# Shaping a minibinder for the OCT domain of Obg

The target is the OCT domain of the GTPase Obg from Onion yellows phytoplasma.

Target sequence: TLPDNQNTISVIKESDSVFVVSGKQVETFFHRTDFNNEEAVKRFNRILKKIGMEEQLQKQGAKPGDQVKICDRLFYFL

Starting minibinder, 71 residues: NEPPPSPDEEEEVRSGFVLVQVSAKAEGLPPNEAAADPRMRRLIRQYTRAKRRGDRRRMRRALRRLLRLAQ

In silico complex, binder last:
């Protein structure tokens, strides 16, 4: 059996310029982040980078300026 | 004329990976319509142009403005 890998990141291309990101770890960090707090949002970005979000988005064809949907929020991928 | 960048801003610009949330002002709109904010789009264009040229100063300036607008 595969380990319970909460680091699994799923990226689905929803349209030419919109990608949907899911995964237990990403969603856990998302729900723990106060998006009204600038420092918390910066920390969220650092965590996503560490778990390989940029590589997964690039593999799916994401380019700077495209949009990434995580849970109920939309982000620009830069 | 701009304040010196924080260590976190330098890290984000140096790494070349940043997610900037779409403005909270568009919270009541469908996500794709929220992404149509012309101020956000203009700053994104400024950031991506600066990134392509390796102009870290302009990248930091655009990113700072994007993050403030996204609050």
């Amino acid at each position: 059996t595969l380990p319970d890998n909460q680091n699994t990141i799923s990226v689905i291309k929803e349209s030419d310029s919109v990608f949907v990101v899911s995964g237990k770890q990403v969603e856990t960090f998302f729900h723990r982040t106060d998006f009204n707090n600038e420092e918390a949002v910066k920390r969220f970005n650092r965590i996503l980078k560490k778990i390989g979000m940029e590589e997964q988005l690039q593999k799916q064809g994401a380019k700077p300026g495209d949009q990434v949907k995580i849970c109920d929020r939309l982000f620009y991928f830069l | 004329n701009e304040p010196p960048p924080s260590p976190d801003e330098e890290e984000e610009v140096r790494s070349g990976f940043v997610l900037v949330q779409v403005s909270a002002k568009a919270e009541g709109l469908p996500p794709n319509e929220a992404a149509a904010d012309p101020r956000m789009r203009r700053l994104i264009r400024q950031y991506t142009r600066a990134k392509r040229r390796g102009d870290r100063r302009r990248m930091r300036r655009a990113l700072r403005r994007l993050l403030r607008l996204a609050q």

Plausible as they may be, all structures and binding effects here are computed predictions, not measurements.

## The central strand and its flanking helices

Trial 1 sets Tyr47→Phe against the running best, the starting design, and the prediction is a tie. Either ring, on binder helix 3, rests against the target's Leu78, so the hydroxyl seems dispensable.

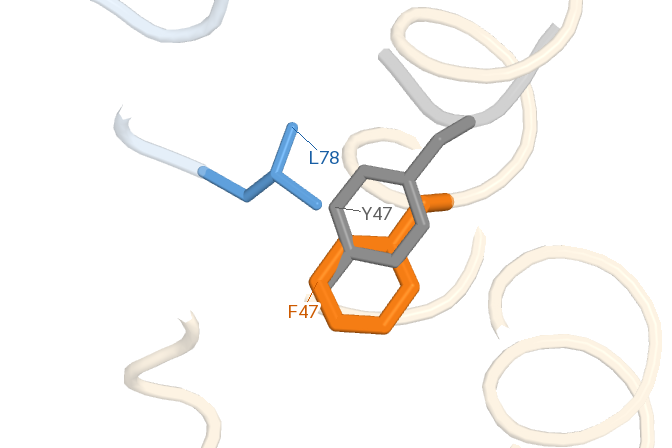
Tyr47→Phe beside target Leu78, with the old side chain gray, the new one orange and target residues blue. The close-ups each come from a single predicted structure, whose polar contacts are dashed; the description keeps to bonds found in a majority of the models.

Trial 2 makes Val22→Ile, and computed affinity is on par with the running best. Just past the binder's strand, this residue keeps its backbone hydrogen bond to target Leu74 and its packing against Leu74, Phe75 and Tyr76. Reaching target Gln67 as well brings no evident benefit.

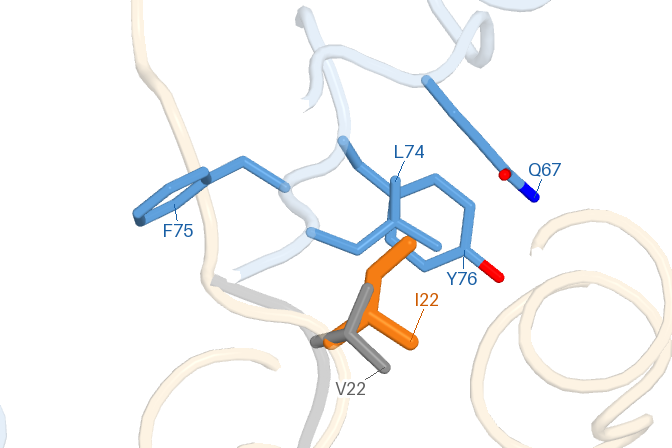
Val22→Ile with target Gln67, Leu74, Phe75 and Tyr76.

In trial 3, Asp8→Tyr is assessed against the running best, and its predicted binding is equivalent. Binder helix 1 trades a salt bridge with target Arg46 for packing against Lys42. It also sheds a negative charge near target Glu39, which may offset the loss.

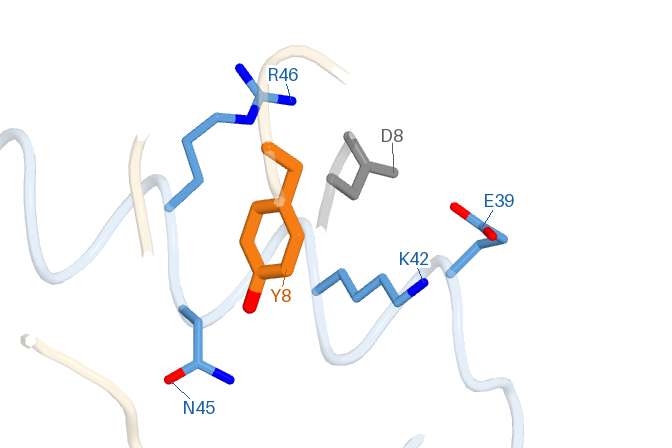
Asp8→Tyr with target Glu39, Lys42 and Arg46.

With Lys51→Met, trial 4 likely ranks alongside the running best. The lysine on helix 3 hydrogen bonds to the backbone of target Leu78. Methionine cannot donate that bond and leans on target Pro64 instead.

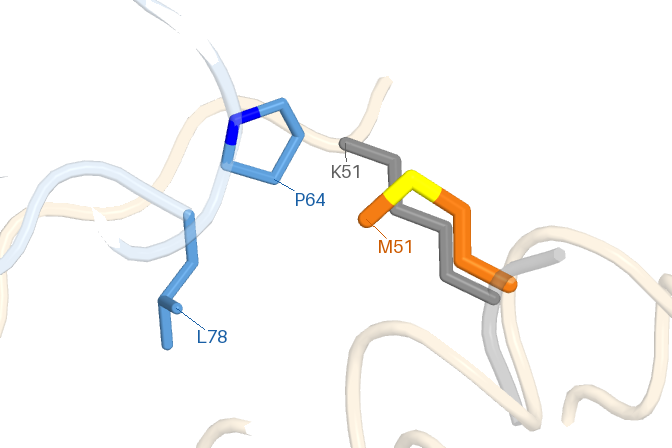
Lys51→Met with target Pro64 and Leu78.

Trial 5 concerns Gln21→Phe, and modelled binding holds. This strand position gives up a hydrogen bond to target Arg73, while the new ring lies against Phe35, Arg73 and Phe75. Nonpolar contact apparently makes up for the polar one.

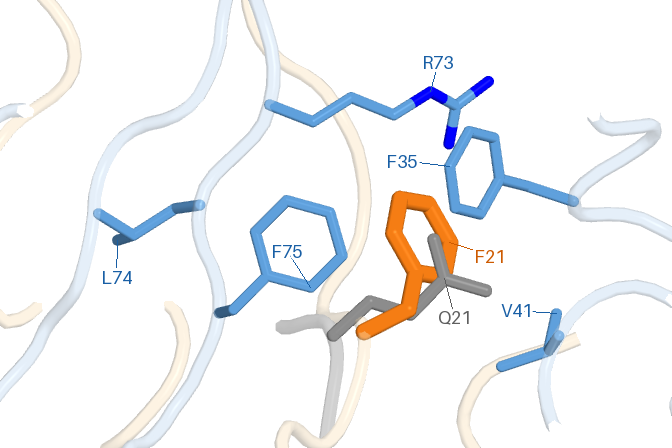
Gln21→Phe with target Phe35, Arg73 and Phe75.

Trial 6 pits Val18→Ala/Leu19→Glu against the running best, and the predicted advantage goes to the running best. Binder Val18 normally pairs its backbone with target Leu78, and Leu19 nestles against target Val68, Phe75 and Phe77. The variant cannot be placed reliably, so its contacts are unknown. Burying a charge in that oily patch is a plausible cause, though the two substitutions are not separated. Neither is kept.

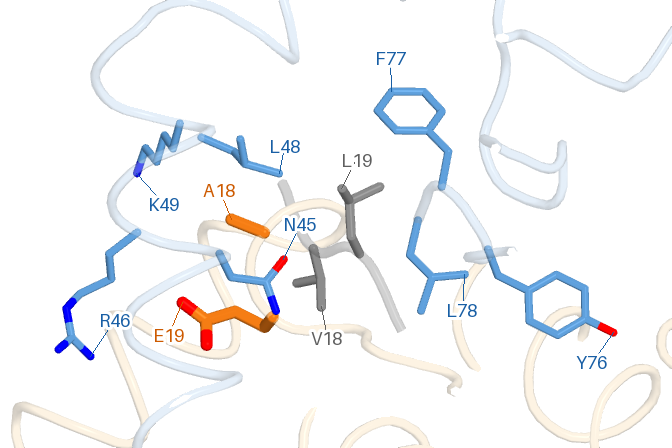
Val18→Ala/Leu19→Glu laid onto the earlier design's pose, near target Asn45, Phe77 and Leu78.

## Helix 4 and the loops around the strand

Trial 7 introduces Leu67→Ile, and in silico its affinity matches the running best. Leucine on binder helix 4 only grazes target Lys42, and isoleucine makes no lasting contact, so there seems to be little to lose.

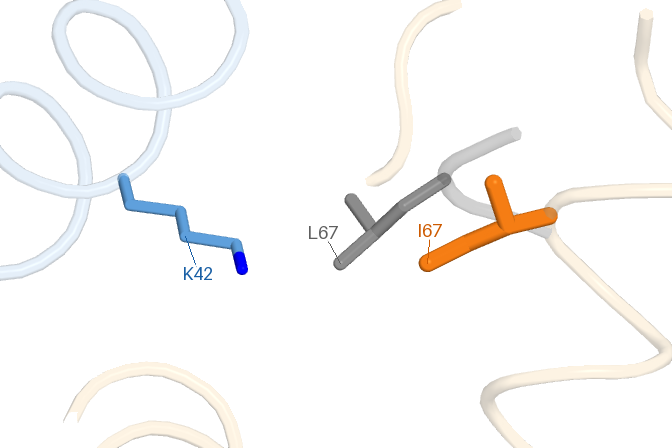
Leu67→Ile near target Lys42.

Trial 8 compares Leu67→Pro with the running best, and predicted binding is again equivalent. Proline just brushes target Glu38. It usually disrupts helices, but may be tolerated this close to the chain's end.

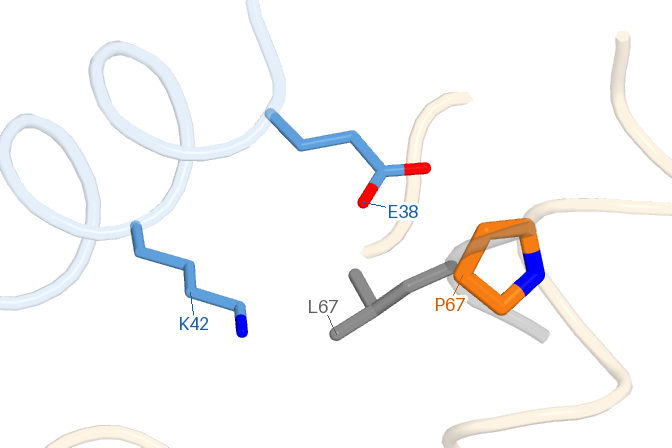
Leu67→Pro near target Glu38 and Lys42.

With Gly16→Pro/Phe17→Ile, trial 9 is expected to rank level with the running best. In the loop before the strand, binder Phe17 covers target Leu48, Lys49, Met53, Glu54 and Phe77. Isoleucine sits against target Lys42 and Asn45 instead, while position 16 stays marginal. New salt bridges, from binder Glu11 to target Arg46 and binder Glu12 to target Lys42, may compensate.

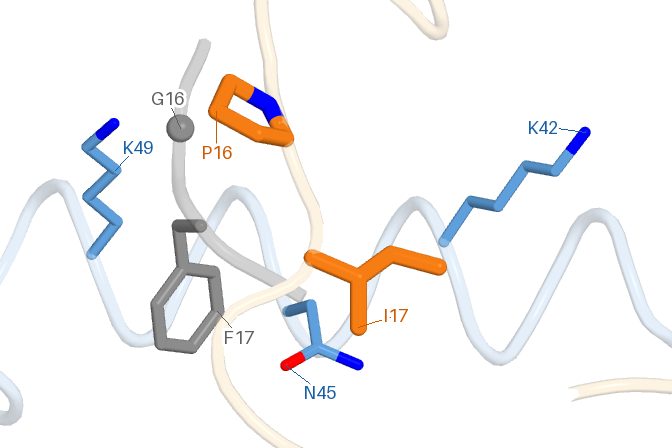
Gly16→Pro/Phe17→Ile with target Lys42, Asn45 and Lys49, the old binder laid onto the new pose.

Trial 10 turns to Val22→Phe, and predicted binding holds steady. The ring touches the same target residues as isoleucine did and preserves the backbone bond to Leu74. The site appears to accept hydrophobic side chains of several sizes.

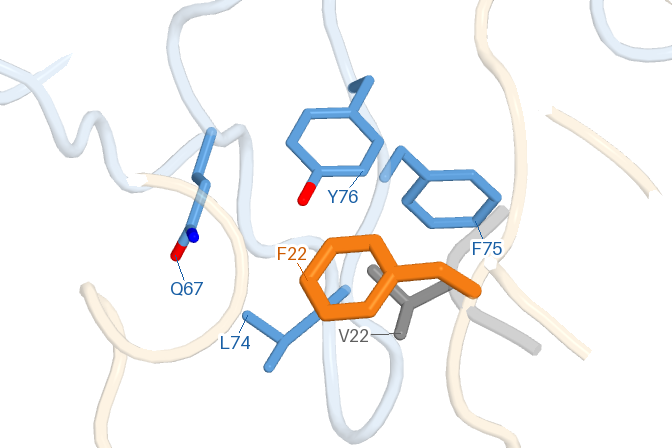
Val22→Phe with target Gln67, Leu74, Phe75 and Tyr76.

Trial 11, Phe17→Thr/Gln21→Val versus the running best, is a computed tie. Threonine contacts only target Asn45, and valine loses the bond to target Arg73. Meanwhile binder Val18 picks up target Glu54 and Phe77, suggesting that a neighbour can partly cover for the missing ring.

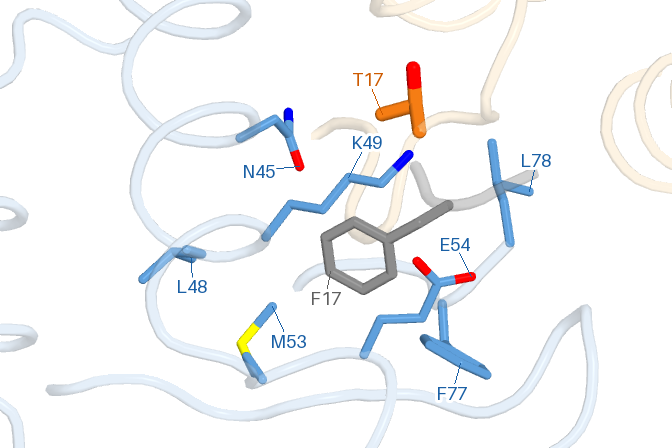
Phe17→Thr with target Asn45, Leu48, Met53, Glu54 and Phe77.

## Around the target's Tyr76, Leu78 and Lys42

Trial 12 makes Arg41→Asp/Lys51→Tyr, with modelled affinity on par with the running best. Both sit on binder helix 3. Position 41 has no stable target contact with either charge, and tyrosine, like methionine earlier, exchanges the bond to target Leu78 for contact with Pro64.

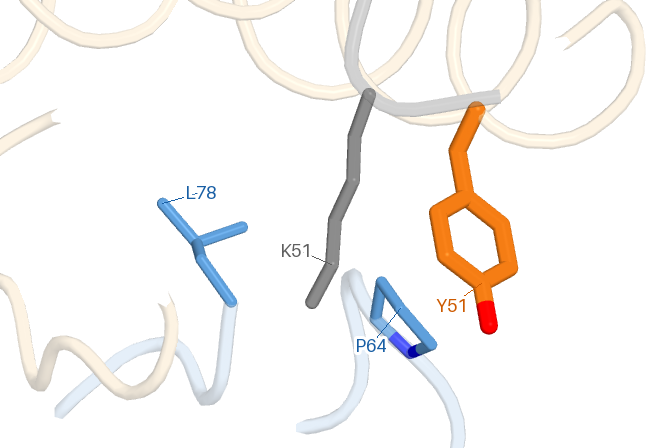
Lys51→Tyr with target Pro64 and Leu78.

In trial 13, Glu12→Gln is weighed against the running best, and its computed binding is equivalent. Glutamate on helix 1 only skims target Lys42, and glutamine skims Lys42 and Asn45. Charge seems to matter little in so loose a contact.

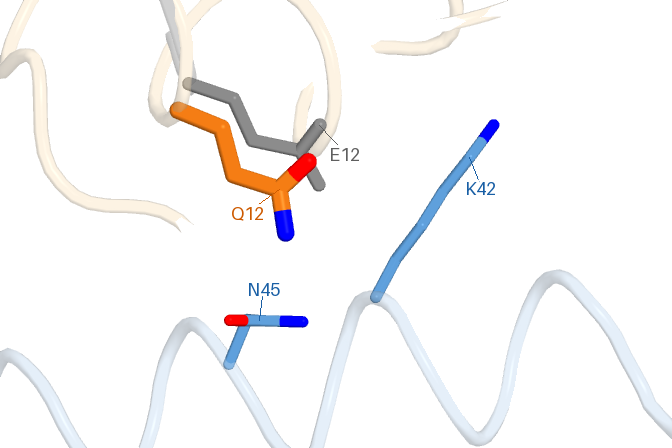
Glu12→Gln near target Lys42 and Asn45.

With Ala35→Gly, trial 14 likely ranks beside the running best. This helix 2 residue keeps its backbone hydrogen bond to target Tyr76 but no longer packs against it, so the methyl group appears to contribute little.

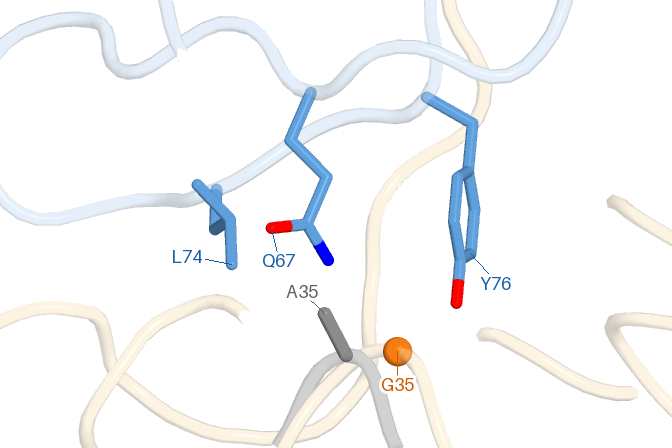
Ala35→Gly with target Gln67, Leu74 and Tyr76.

The subject of trial 15 is Val20→Leu, and predicted binding is unchanged. The strand residue retains its backbone pairing with target Tyr76 and its contact with Leu78. Added packing against Tyr76 earns no clear gain, and the starting design remains the running best.

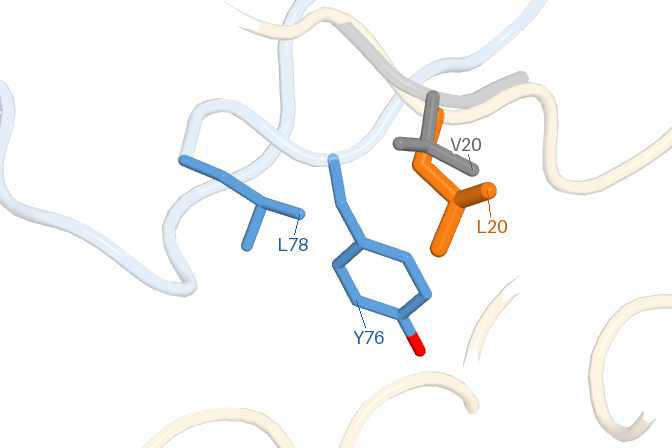
Val20→Leu with target Tyr76 and Leu78.

## The target's Arg73 to Phe75 stretch and neighbouring helix

Trial 16 sets Glu27→Gln against the running best, and the variant has a large predicted advantage. Glutamate in this binder loop has no settled contact, whereas glutamine lies against target Arg73 and Leu74 and hydrogen bonds to the Leu74 backbone. A likely reason is that an amide can donate a hydrogen bond, which a carboxylate cannot, and costs less to withdraw from water.

Farther away, binder Phe17 shifts toward target Lys42 and Asn45, and the backbone of binder Val18 bonds to Asn45. Gln27 is carried forward.

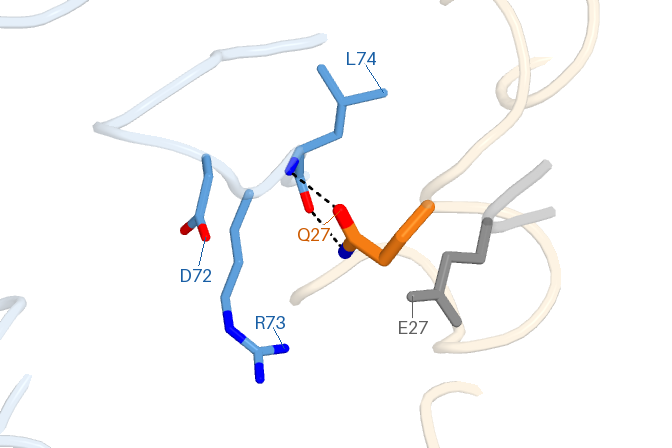
Glu27→Gln with target Asp72, Arg73 and Leu74, the old binder laid onto the new pose.

Trial 17 adds Gln21→Pro/Gln46→Arg, and in silico affinity declines relative to the new running best. Binder Gln21 now hydrogen bonds to target Arg73 and the Phe35 backbone; proline forfeits these bonds and sits against target Val41 and Phe75. Binder Val18 also loses its hold on target Asn45 and Leu48, while Phe17 shifts back. Position 46 makes no stable contact either way, and the decline cannot be assigned to one substitution. The pair is set aside.

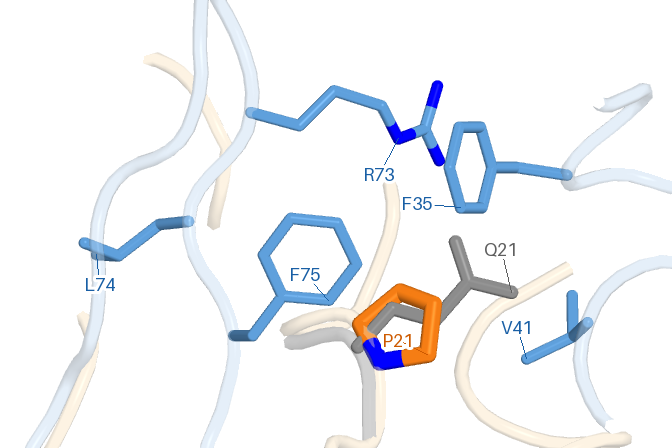
Gln21→Pro with target Phe35, Val41, Arg73 and Phe75.

With Glu12→Ile/Val18→Ala, trial 18 likely ranks above the running best. Where glutamate had no firm contact, isoleucine presses against target Lys42 and Asn45, plausibly using the lysine's nonpolar stem. Alanine keeps the backbone pairing with target Leu78 but vacates the patch around Leu48, Met53 and Phe77 that valine had come to occupy.

Binder Ser6 also gains a hydrogen bond to target Glu39, and binder Asp8 settles against target Lys42 and Arg43. Helix 1 may therefore be better seated, though neither substitution can take sole credit. Both join Gln27 in the running best.

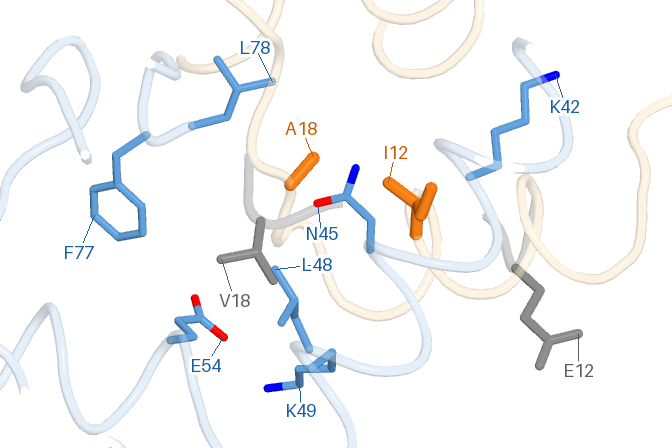
Glu12→Ile/Val18→Ala with target Lys42, Asn45, Leu48, Phe77 and Leu78.

Trial 19 concerns Gln21→Pro alone, and predicted binding improves, so it is kept. Proline again trades glutamine's hydrogen bonds for a seat against target Val41 and Phe75, and binder Leu67 now reaches Val41 too. A compact, rigid ring may suit this nonpolar spot. Yet its own contacts match those in trial 17, so they do not explain the opposite outcome. The difference could lie in the absence of binder Arg46, the presence of Ile12 and Ala18, or both.

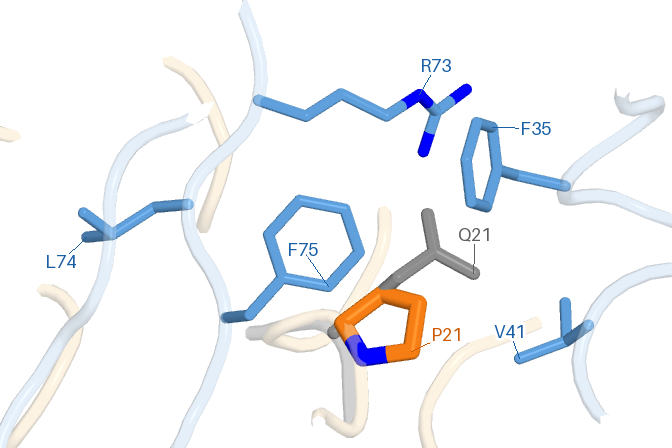
Gln21→Pro among target Phe35, Val41, Arg73 and Phe75.

## The interface as a whole

The best design overall carries Glu12→Ile/Val18→Ala/Gln21→Pro/Glu27→Gln and is predicted to bind far better than the start.

Final sequence: NEPPPSPDEEEIVRSGFALVPVSAKAQGLPPNEAAADPRMRRLIRQYTRAKRRGDRRRMRRALRRLLRLAQ

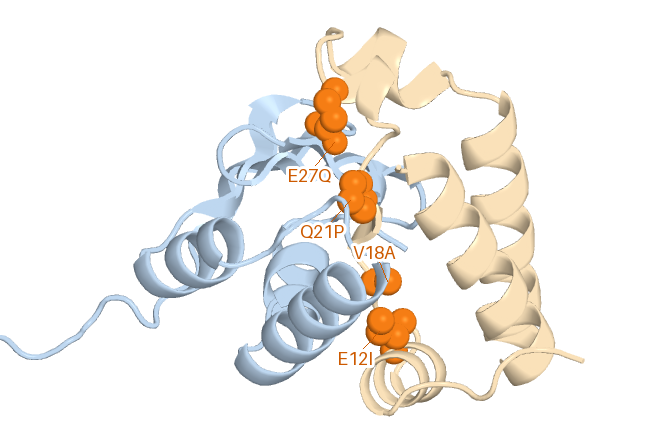
The final complex, with the target pale blue, the binder pale orange and side chains that differ from the start as orange spheres.

The predictions favor a binder that pairs along the target's strand, with backbone hydrogen bonds from positions 18, 20 and 22 to target Leu78, Tyr76 and Leu74. Modest nonpolar side chains suffice there, and extra bulk at 20 or 22 brings no clear gain. Binder Leu19 covers the hydrophobic patch of target Val68, Phe75 and Phe77, where a charge is probably best avoided. Binder Phe17 covers the adjoining surface, although smaller residues are tolerated in the paired substitutions tried.

Around that core, the clearest preference is for neutral glutamine over glutamate at binder position 27, within reach of the target's Leu74 backbone. The predictions also favor a hydrophobic isoleucine at 12 together with a small alanine at 18, and, in that setting, proline at 21. Proline paired with arginine at binder position 46 fares worse in the one background tried. Binder positions 8, 35, 47, 51 and 67 accept the substitutions made there with little predicted effect.